# Shaping a helical minibinder against a GerMN domain

The target, a GerMN domain-containing protein from Verrucomicrobiota: MKTSLLCVLLGLFTLGMGGKPPVAIRFYVEGNRQDTETFSSPVHLENPPRDAFIEKIPVINERMIRAIYPFQAANGTWGCSFKLDEDGRISLDTFSGSRRGSSVVAMLSTQKHTRKVIDMVIDKQISDGVITIPYGLTELEISFLTKEFPVLGQSKNKKKKKETPSEEHPASPES

The starting minibinder, 67 residues long: QEEEEEEEEERLFEQFNKAFQQFAQQVVQRNGGPQSPEAQRELQRGYHEFSSQLMAAFERRERRQQQ

Here is the predicted structure of the unmutated complex.
Amino acid sequence: MKTSLLCVLLGLFTLGMGGKPPVAIRFYVEGNRQDTETFSSPVHLENPPRDAFIEKIPVINERMIRAIYPFQAANGTWGCSFKLDEDGRISLDTFSGSRRGSSVVAMLSTQKHTRKVIDMVIDKQISDGVITIPYGLTELEISFLTKEFPVLGQSKNKKKKKETPSEEHPASPES
Amino acid sequence: QEEEEEEEEERLFEQFNKAFQQFAQQVVQRNGGPQSPEAQRELQRGYHEFSSQLMAAFERRERRQQQ
Repeated sequence: MKTSLLCVLLGLFTLGMGGKPPVAIRFYVEGNRQDTETFSSPVHLENPPRDAFIEKIPVINERMIRAIYPFQAANGTWGCSFKLDEDGRISLDTFSGSRRGSSVVAMLSTQKHTRKVIDMVIDKQISDGVITIPYGLTELEISFLTKEFPVLGQSKNKKKKKETPSEEHPASPES
Repeated sequence: QEEEEEEEEERLFEQFNKAFQQFAQQVVQRNGGPQSPEAQRELQRGYHEFSSQLMAAFERRERRQQQ
């Protein structure tokens, strides 16, 4: 039904069927009680423990992430910091300034599962475009993230801004 | 030159990771473990601050390389 003959022919050039990313990471802000029916979903928070609602539209999604910095957390799990693009920076600055006292929830989706990684109270405005999951990620989840996003501290890897040089022709130094 | 910049970036990254882990170790020792609410709050703030500084440093270096 969604498969057309034209899509088959163009599959080599258009990646519209390129598939889902193996991991998606999204951040949601706690919603108001009055918005619970249409615009919010129930969630159990742990910091501090309580039942709440989060807005259904994420304030930060994986398309806003330019780079990541994974690290081992002191509690034996992994954390990860995310450098956002300009849209993400503005969103983070806005909600972190206007929603102090509310929580933000990080949700991680793999092809089979979506789970809450952590909830954190928004306690200050953040204007530098960096949002951090301080712990709660597994090593496997980190491996998916590092395959999907550029990792800080890795050299100019092959797929970043410039195509890898063709080694047969090192004379592409015009840049 | 590109190799030199790459080595410098790796050195910066390693120094930052080392400071980062030392900070985490201090917080854990100061609070008697990583699980207390105080320890977790300190770690969250510190991880954010360290990550922000590292990302700012890499962003400055990327700008220089684009020129």

The site is a set of target strands bordered by loops. It offers aromatic and greasy side chains, including Tyr69, Phe71, Val130, Pro134 and Leu152, alongside charged ones such as Lys83, Lys124 and Asp128. The binder meets it with two helices. Helix 1 brings Phe13, Asn17 and Phe20 to target Tyr69, while helix 2 makes contacts from Gln40, at target Tyr135, to Glu59, at target Lys83.

All structures and binding effects here are predicted by computation, with no experimental measurement behind them. Each round alters the parent, meaning the best design so far, and is judged against it.

## Along helix 2

Round 1 makes the substitution L43V, and the predicted effect is negative. Binder Leu43 only grazes target Ala74, and the valine variant cannot be placed reliably on the target. Valine is shorter and, with its branch close to the backbone, less suited to a helix. Either property could matter, but so faint a contact does not explain the result. Leu43 stays.

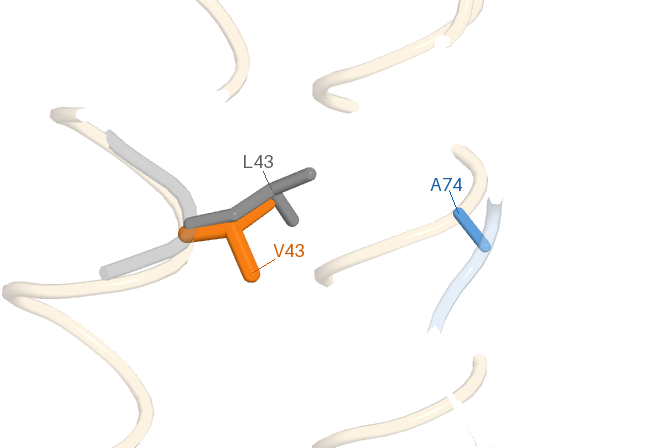
L43V beside target Ala74, with the old side chain in gray, the new one in orange and target residues in blue. These views use one predicted model apiece and draw its polar contacts as dashes; a bond that most other predictions lack is treated as absent in the text.

Round 2 pairs Q44V with F58R, for a strongly negative predicted effect. In the parent, Gln44 lies against target Met120 and Pro134, and Phe58 covers target Leu152 and Gly153. The variant's binding geometry is uncertain, so its contacts cannot be read. A charged arginine seems a poor partner for a nonpolar patch, and valine shortens the reach of position 44, but the two effects cannot be separated. Neither substitution is kept.

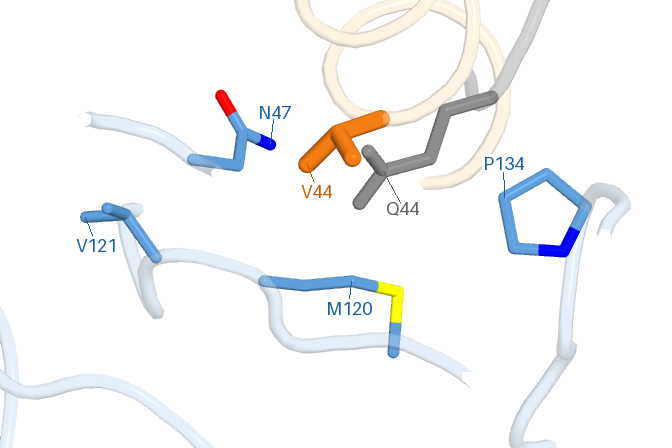
Q44V with target Asn47, Met120, Val121 and Pro134.

In round 3, S52H and E62Y together have a negative predicted effect. Binder Ser52 hydrogen-bonds to target Asp128, whereas Glu62 has no lasting partner on the target. No dependable arrangement emerges for this variant either. A histidine ring may not fit where a small hydroxyl meets a carboxylate, although the tyrosine could also contribute. The starting design remains the parent.

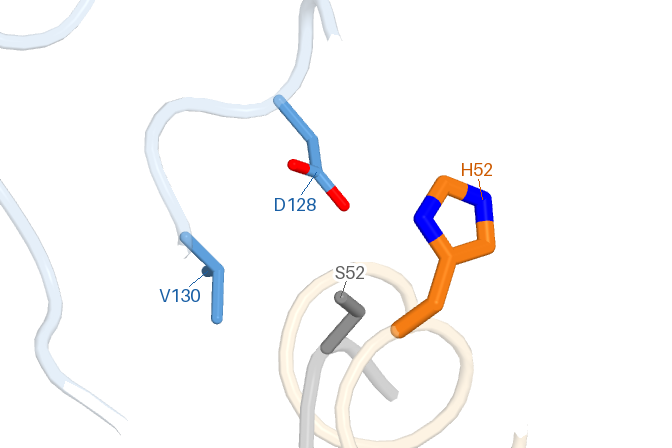
S52H near target Asp128 and Val130.

## The strand face and its borders

Round 4 introduces M55F, whose predicted effect is positive. Binder Met55 rests on target Ser81, Phe82, Lys83, Val130 and Leu152. Phenylalanine gives up Phe82, retains the others and extends to the strand bearing Ala67, Ile68 and Tyr69. A broad, rigid ring probably covers this surface more fully than a slim, flexible methionine. As the only substitution in the round, M55F can take the credit, and it enters the parent.

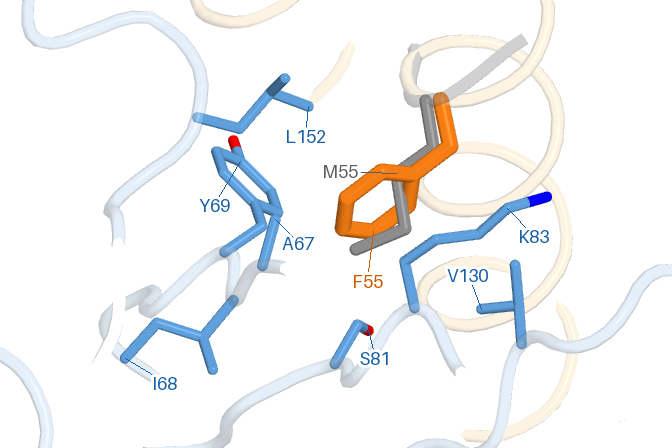
M55F among target Ala67, Ile68, Tyr69, Ser81, Lys83, Val130 and Leu152.

For Q44L, in round 5, the predicted effect is neutral. In the current parent, Gln44 touches target Pro134, and leucine reaches both Pro134 and Met120. A nonpolar side chain is a reasonable match for these neighbors, yet the added contact brings no clear benefit. The parent keeps Gln44.

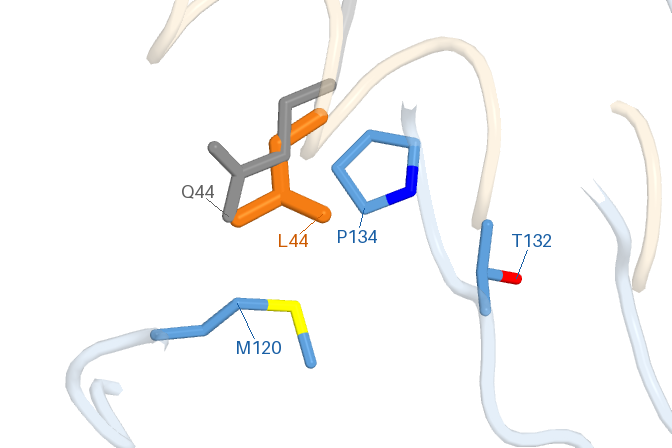
Q44L beside target Met120, Thr132 and Pro134.

Round 6 combines F13Y and F55S, and the predicted effect is strongly negative. Binder Phe13 sits against target Tyr69, Leu152 and Gly153, adjoining the surface under Phe55. The model offers no trustworthy placement for the variant. Serine is far too small to cover what Phe55 covers, which makes it a likely cause, though a new hydroxyl at position 13 may carry its own cost. Both phenylalanines stay.

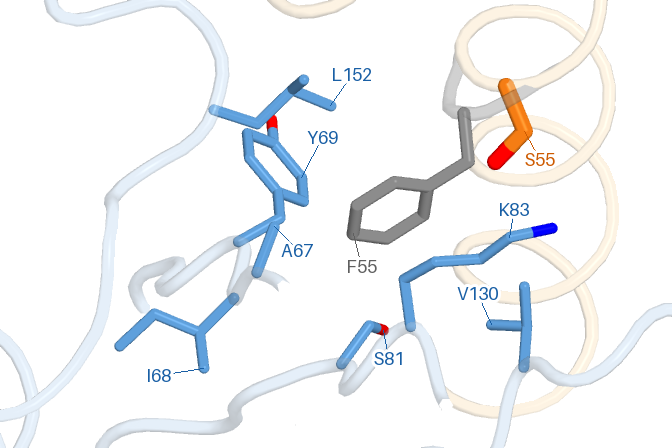
F55S, with the variant overlaid on the parent's pose, among target Ala67, Ile68, Tyr69, Ser81, Lys83, Val130 and Leu152.

With L43Y and F55R in round 7, the predicted effect is negative by a wide margin. The parent's Leu43 contacts target Ala74, and its Phe55 spans the strands from target Ala67 to Val130. How the variant would sit is unresolved. Arginine has length, but it would bring a positive charge onto a largely nonpolar surface beside target Lys83. That suggests size alone is insufficient at position 55, with the caveat that Tyr43 could also be crowding the interface. The pair is discarded.

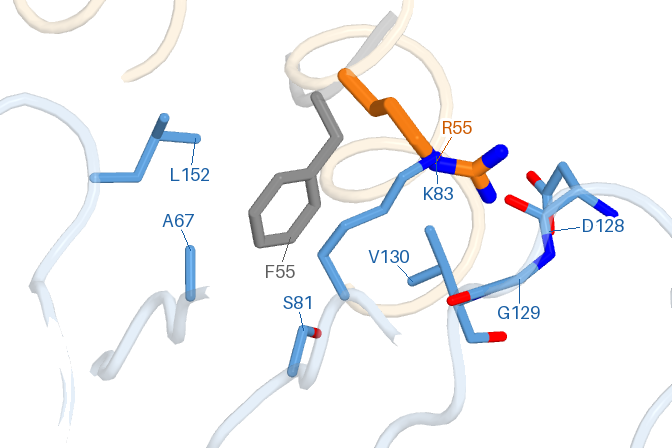
F55R, with the variant overlaid on the parent's pose, near target Ala67, Ser81, Lys83, Asp128, Val130 and Leu152.

## Around target Tyr69, Ala74 and Tyr135

Round 8 brings V28L and L54F, with an essentially neutral predicted effect. On helix 1, leucine turns Val28's glancing touch of target Ala74 into a fuller contact, while binder Pro34 loses its own contact with that alanine. Phe54 meets the same target residues as Leu54, namely Tyr69 and Leu152. The larger side chains seem to redistribute packing without improving it, or their effects may cancel. The parent is unchanged.

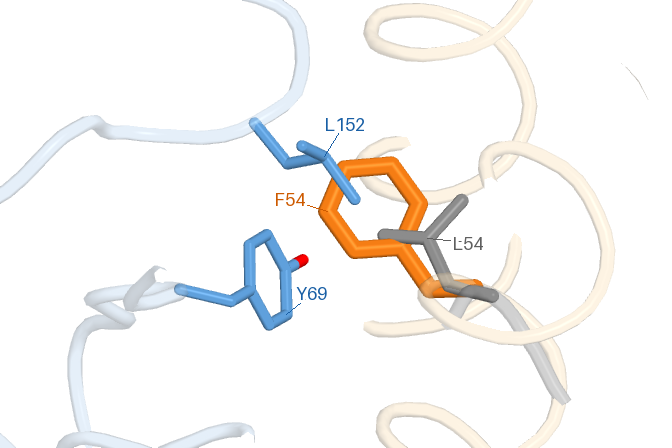
L54F beside target Tyr69 and Leu152.

The substitution in round 9 is Y47F, and its predicted effect is negative. Binder Tyr47 nestles against target Phe71, Ala73 and Pro134 and hydrogen-bonds to the backbone of Ala74. Phenylalanine, lacking the hydroxyl, loses that bond and the Ala73 contact. The binder also moves on the target: its Gln40 gains a hydrogen bond to target Asn47, but its Pro34 and Gln44 part from target Ala74 and Pro134, respectively. The hydroxyl appears to fix the binder's position in a way the ring alone cannot, and Tyr47 is retained.

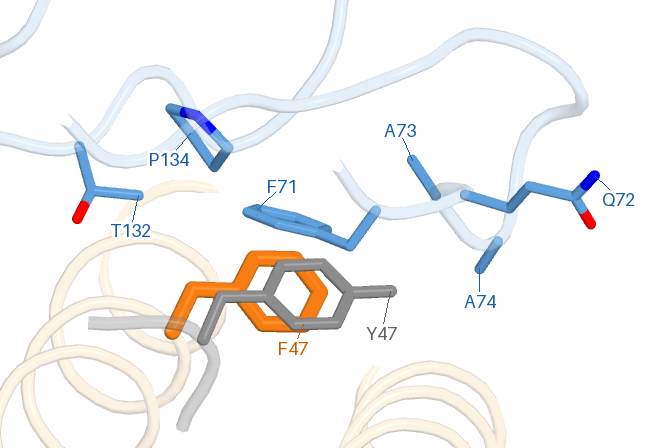
Y47F with target Phe71, Gln72, Ala73, Ala74, Thr132 and Pro134.

Round 10 joins Q40H to R41Q, giving a positive predicted effect. Gln40 only brushes target Tyr135 in this parent. His40 hydrogen-bonds to that tyrosine and leans on target Asn47 and Ile118, a double role suited to a flat ring with polar nitrogens. Position 41 has no consistent target contact as either arginine or glutamine.

Elsewhere, binder Gln21 gains a hydrogen bond to the backbone of target Gln72, and binder Ala24 and Leu43 meet target Ala74 and Tyr135, respectively. Binder Pro34 loses target Ala74, and Gln44 loses target Pro134. The contacts point toward histidine, but neither substitution is tested alone, and both go forward.

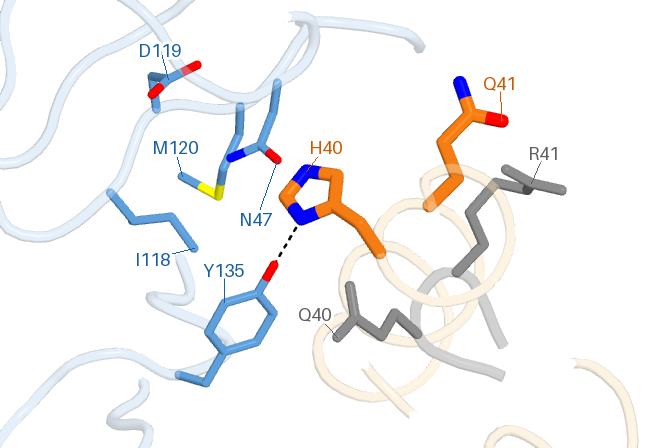
Q40H and R41Q near target Asn47, Ile118, Asp119, Met120 and Tyr135.

A pairing of Y47R and E49D in round 11 has a negative predicted effect. Arg47 still touches target Phe71 but loses Ala73, Pro134 and the backbone bond to Ala74. Asp49 preserves the salt bridge that Glu49 makes with target Lys124. Binder Gln44 regains target Pro134, but on helix 1, Phe20 leaves target Tyr69 and Phe71, and Gln21 loses its bond to target Gln72. With the salt bridge intact, the missing tyrosine is the likelier cause, in line with round 9. The parent stands.

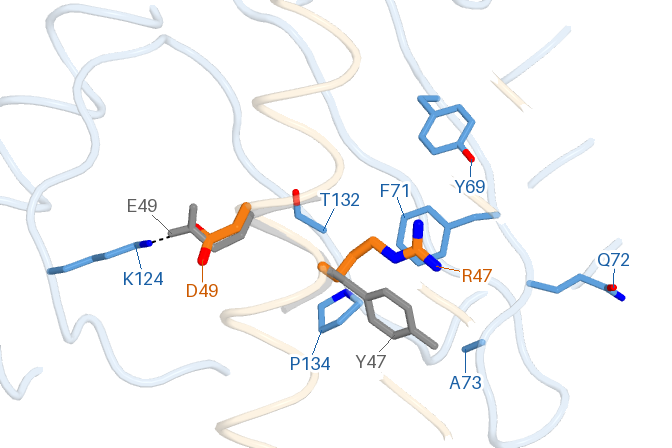
Y47R and E49D with target Tyr69, Phe71, Ala73, Lys124 and Pro134.

## Around target Asp128, Leu152 and Phe71

Round 12 makes S52M and F58M, and the predicted effect is sharply negative. Met52 lies against target Asp128 but does not replace the hydrogen bond from Ser52. Met58 contacts target Leu152, as Phe58 does. A greasy side chain against a carboxylate is a poor match, and this is another negative result involving a larger residue at position 52. A cost from the flexible Met58 cannot be excluded, and neither methionine is adopted.

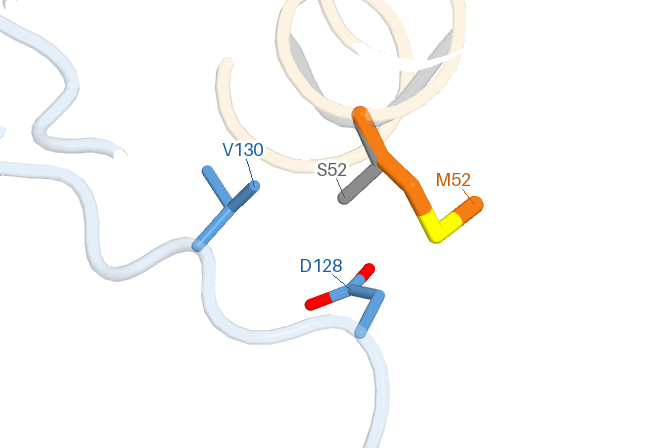
S52M next to target Asp128 and Val130.

In round 13, L54F is made alone, with a negative predicted effect. The ring again meets target Tyr69 and Leu152, just as leucine does. Meanwhile binder Phe13 loses target Leu152, and His40 loses target Ile118. The extra bulk may displace neighbors without finding new surface. Round 8 has a different parent and includes V28L, either of which could account for its neutral result. Leu54 stays.

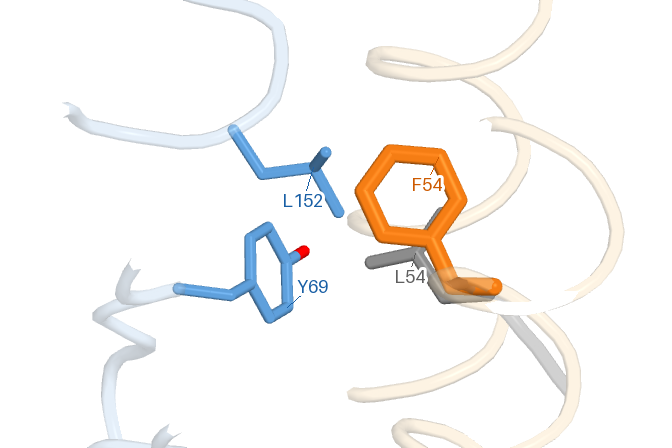
L54F against target Tyr69 and Leu152.

Round 14 tests E6K with E59L, and the predicted effect comes out negative. Binder Glu6 has no persistent partner in this parent, and Lys6 makes only marginal contact with target Glu163. Leu59 gives up the salt bridge between Glu59 and target Lys83 and finds no regular contact in return. Losing that charge pair is a plausible explanation, though the charge reversal at position 6 may share the responsibility. Both glutamates remain.

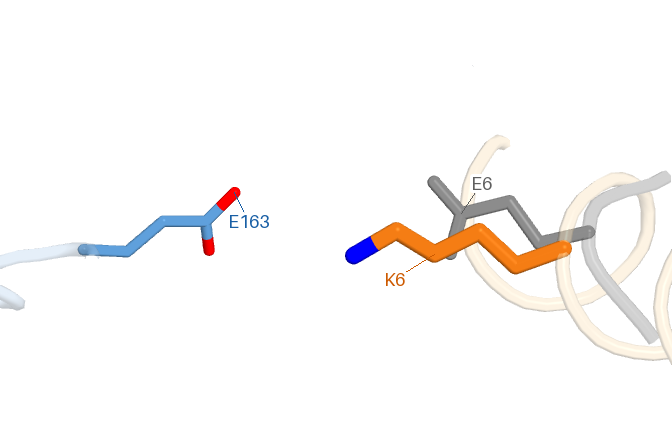
E6K near target Glu163, with the parent overlaid on the variant's pose.

Round 15 couples F20M with F58I, and the predicted effect is strongly positive. Phe20 touches target Tyr69 and Phe71, while Met20 touches only Phe71. Ile58 keeps the contact that Phe58 makes with target Leu152. Binder Asn17 loses its hydrogen bond to target Tyr69, and Ala24 loses target Ala74. These contacts do not explain the gain. Smaller side chains might let the helices settle more comfortably, but size cannot be the whole story, since the pair containing Met58 fares badly in round 12. Both substitutions are kept, and neither can be credited separately.

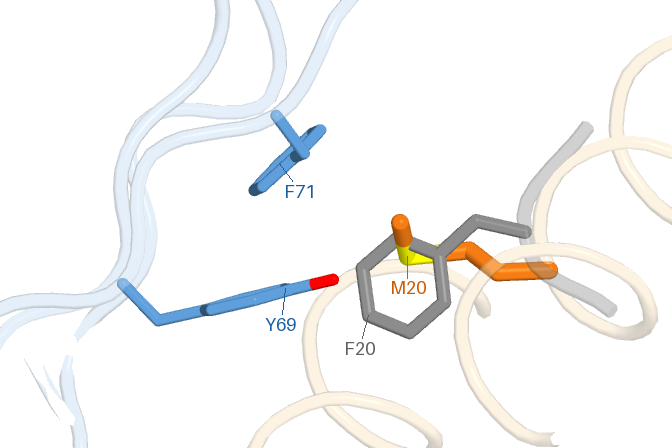
F20M beside target Tyr69 and Phe71.

## The whole interface

The best design overall comes from round 15 and carries F20M, Q40H, R41Q, M55F and F58I. Its interface is modelled with confidence, and its predicted binding is far better than that of the starting design.

Its sequence is: QEEEEEEEEERLFEQFNKAMQQFAQQVVQRNGGPQSPEAHQELQRGYHEFSSQLFAAIERRERRQQQ

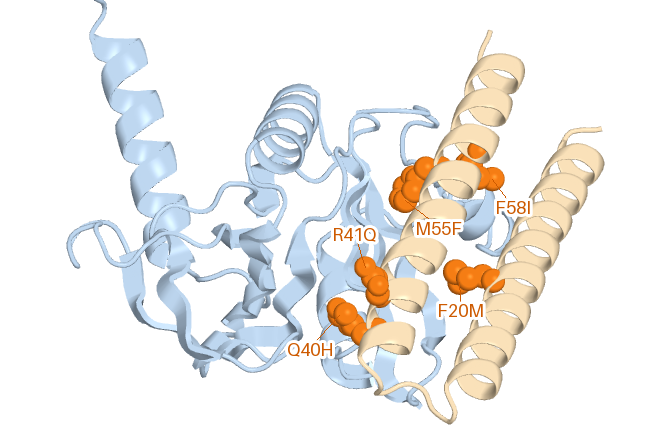
The whole final complex, with the target in pale blue, the binder in pale orange and side chains that differ from the start as orange spheres.

The clearest preferences in the predictions are on binder helix 2. They favor phenylalanine at position 55, spread over the target strands, and tyrosine at 47, with its ring against target Phe71 and Pro134 and its hydroxyl reaching the Ala74 backbone. Leucine is preferred to phenylalanine at 54 and to valine at 43. Around these, the best design uses Phe13 and Ile58 against target Leu152, Met20 against target Phe71, and His40 to bond with target Tyr135. The evidence for these last choices comes from paired substitutions.

The predictions also favor keeping polar partners for the target's charges: a small hydrogen-bonding Ser52 for Asp128 and an acidic Glu59 for Lys83. The best design further pairs binder Glu6, Glu9, Arg45 and Glu49 with target Lys161, Lys158, Asp123 and Lys124, respectively, although the value of each bridge is not isolated.

On the same computed evidence, avoid removing the hydroxyl at 47 or adding bulk at 54. More tentatively, avoid large residues at 52, serine at 55, and arginine at 47, 55 or 58.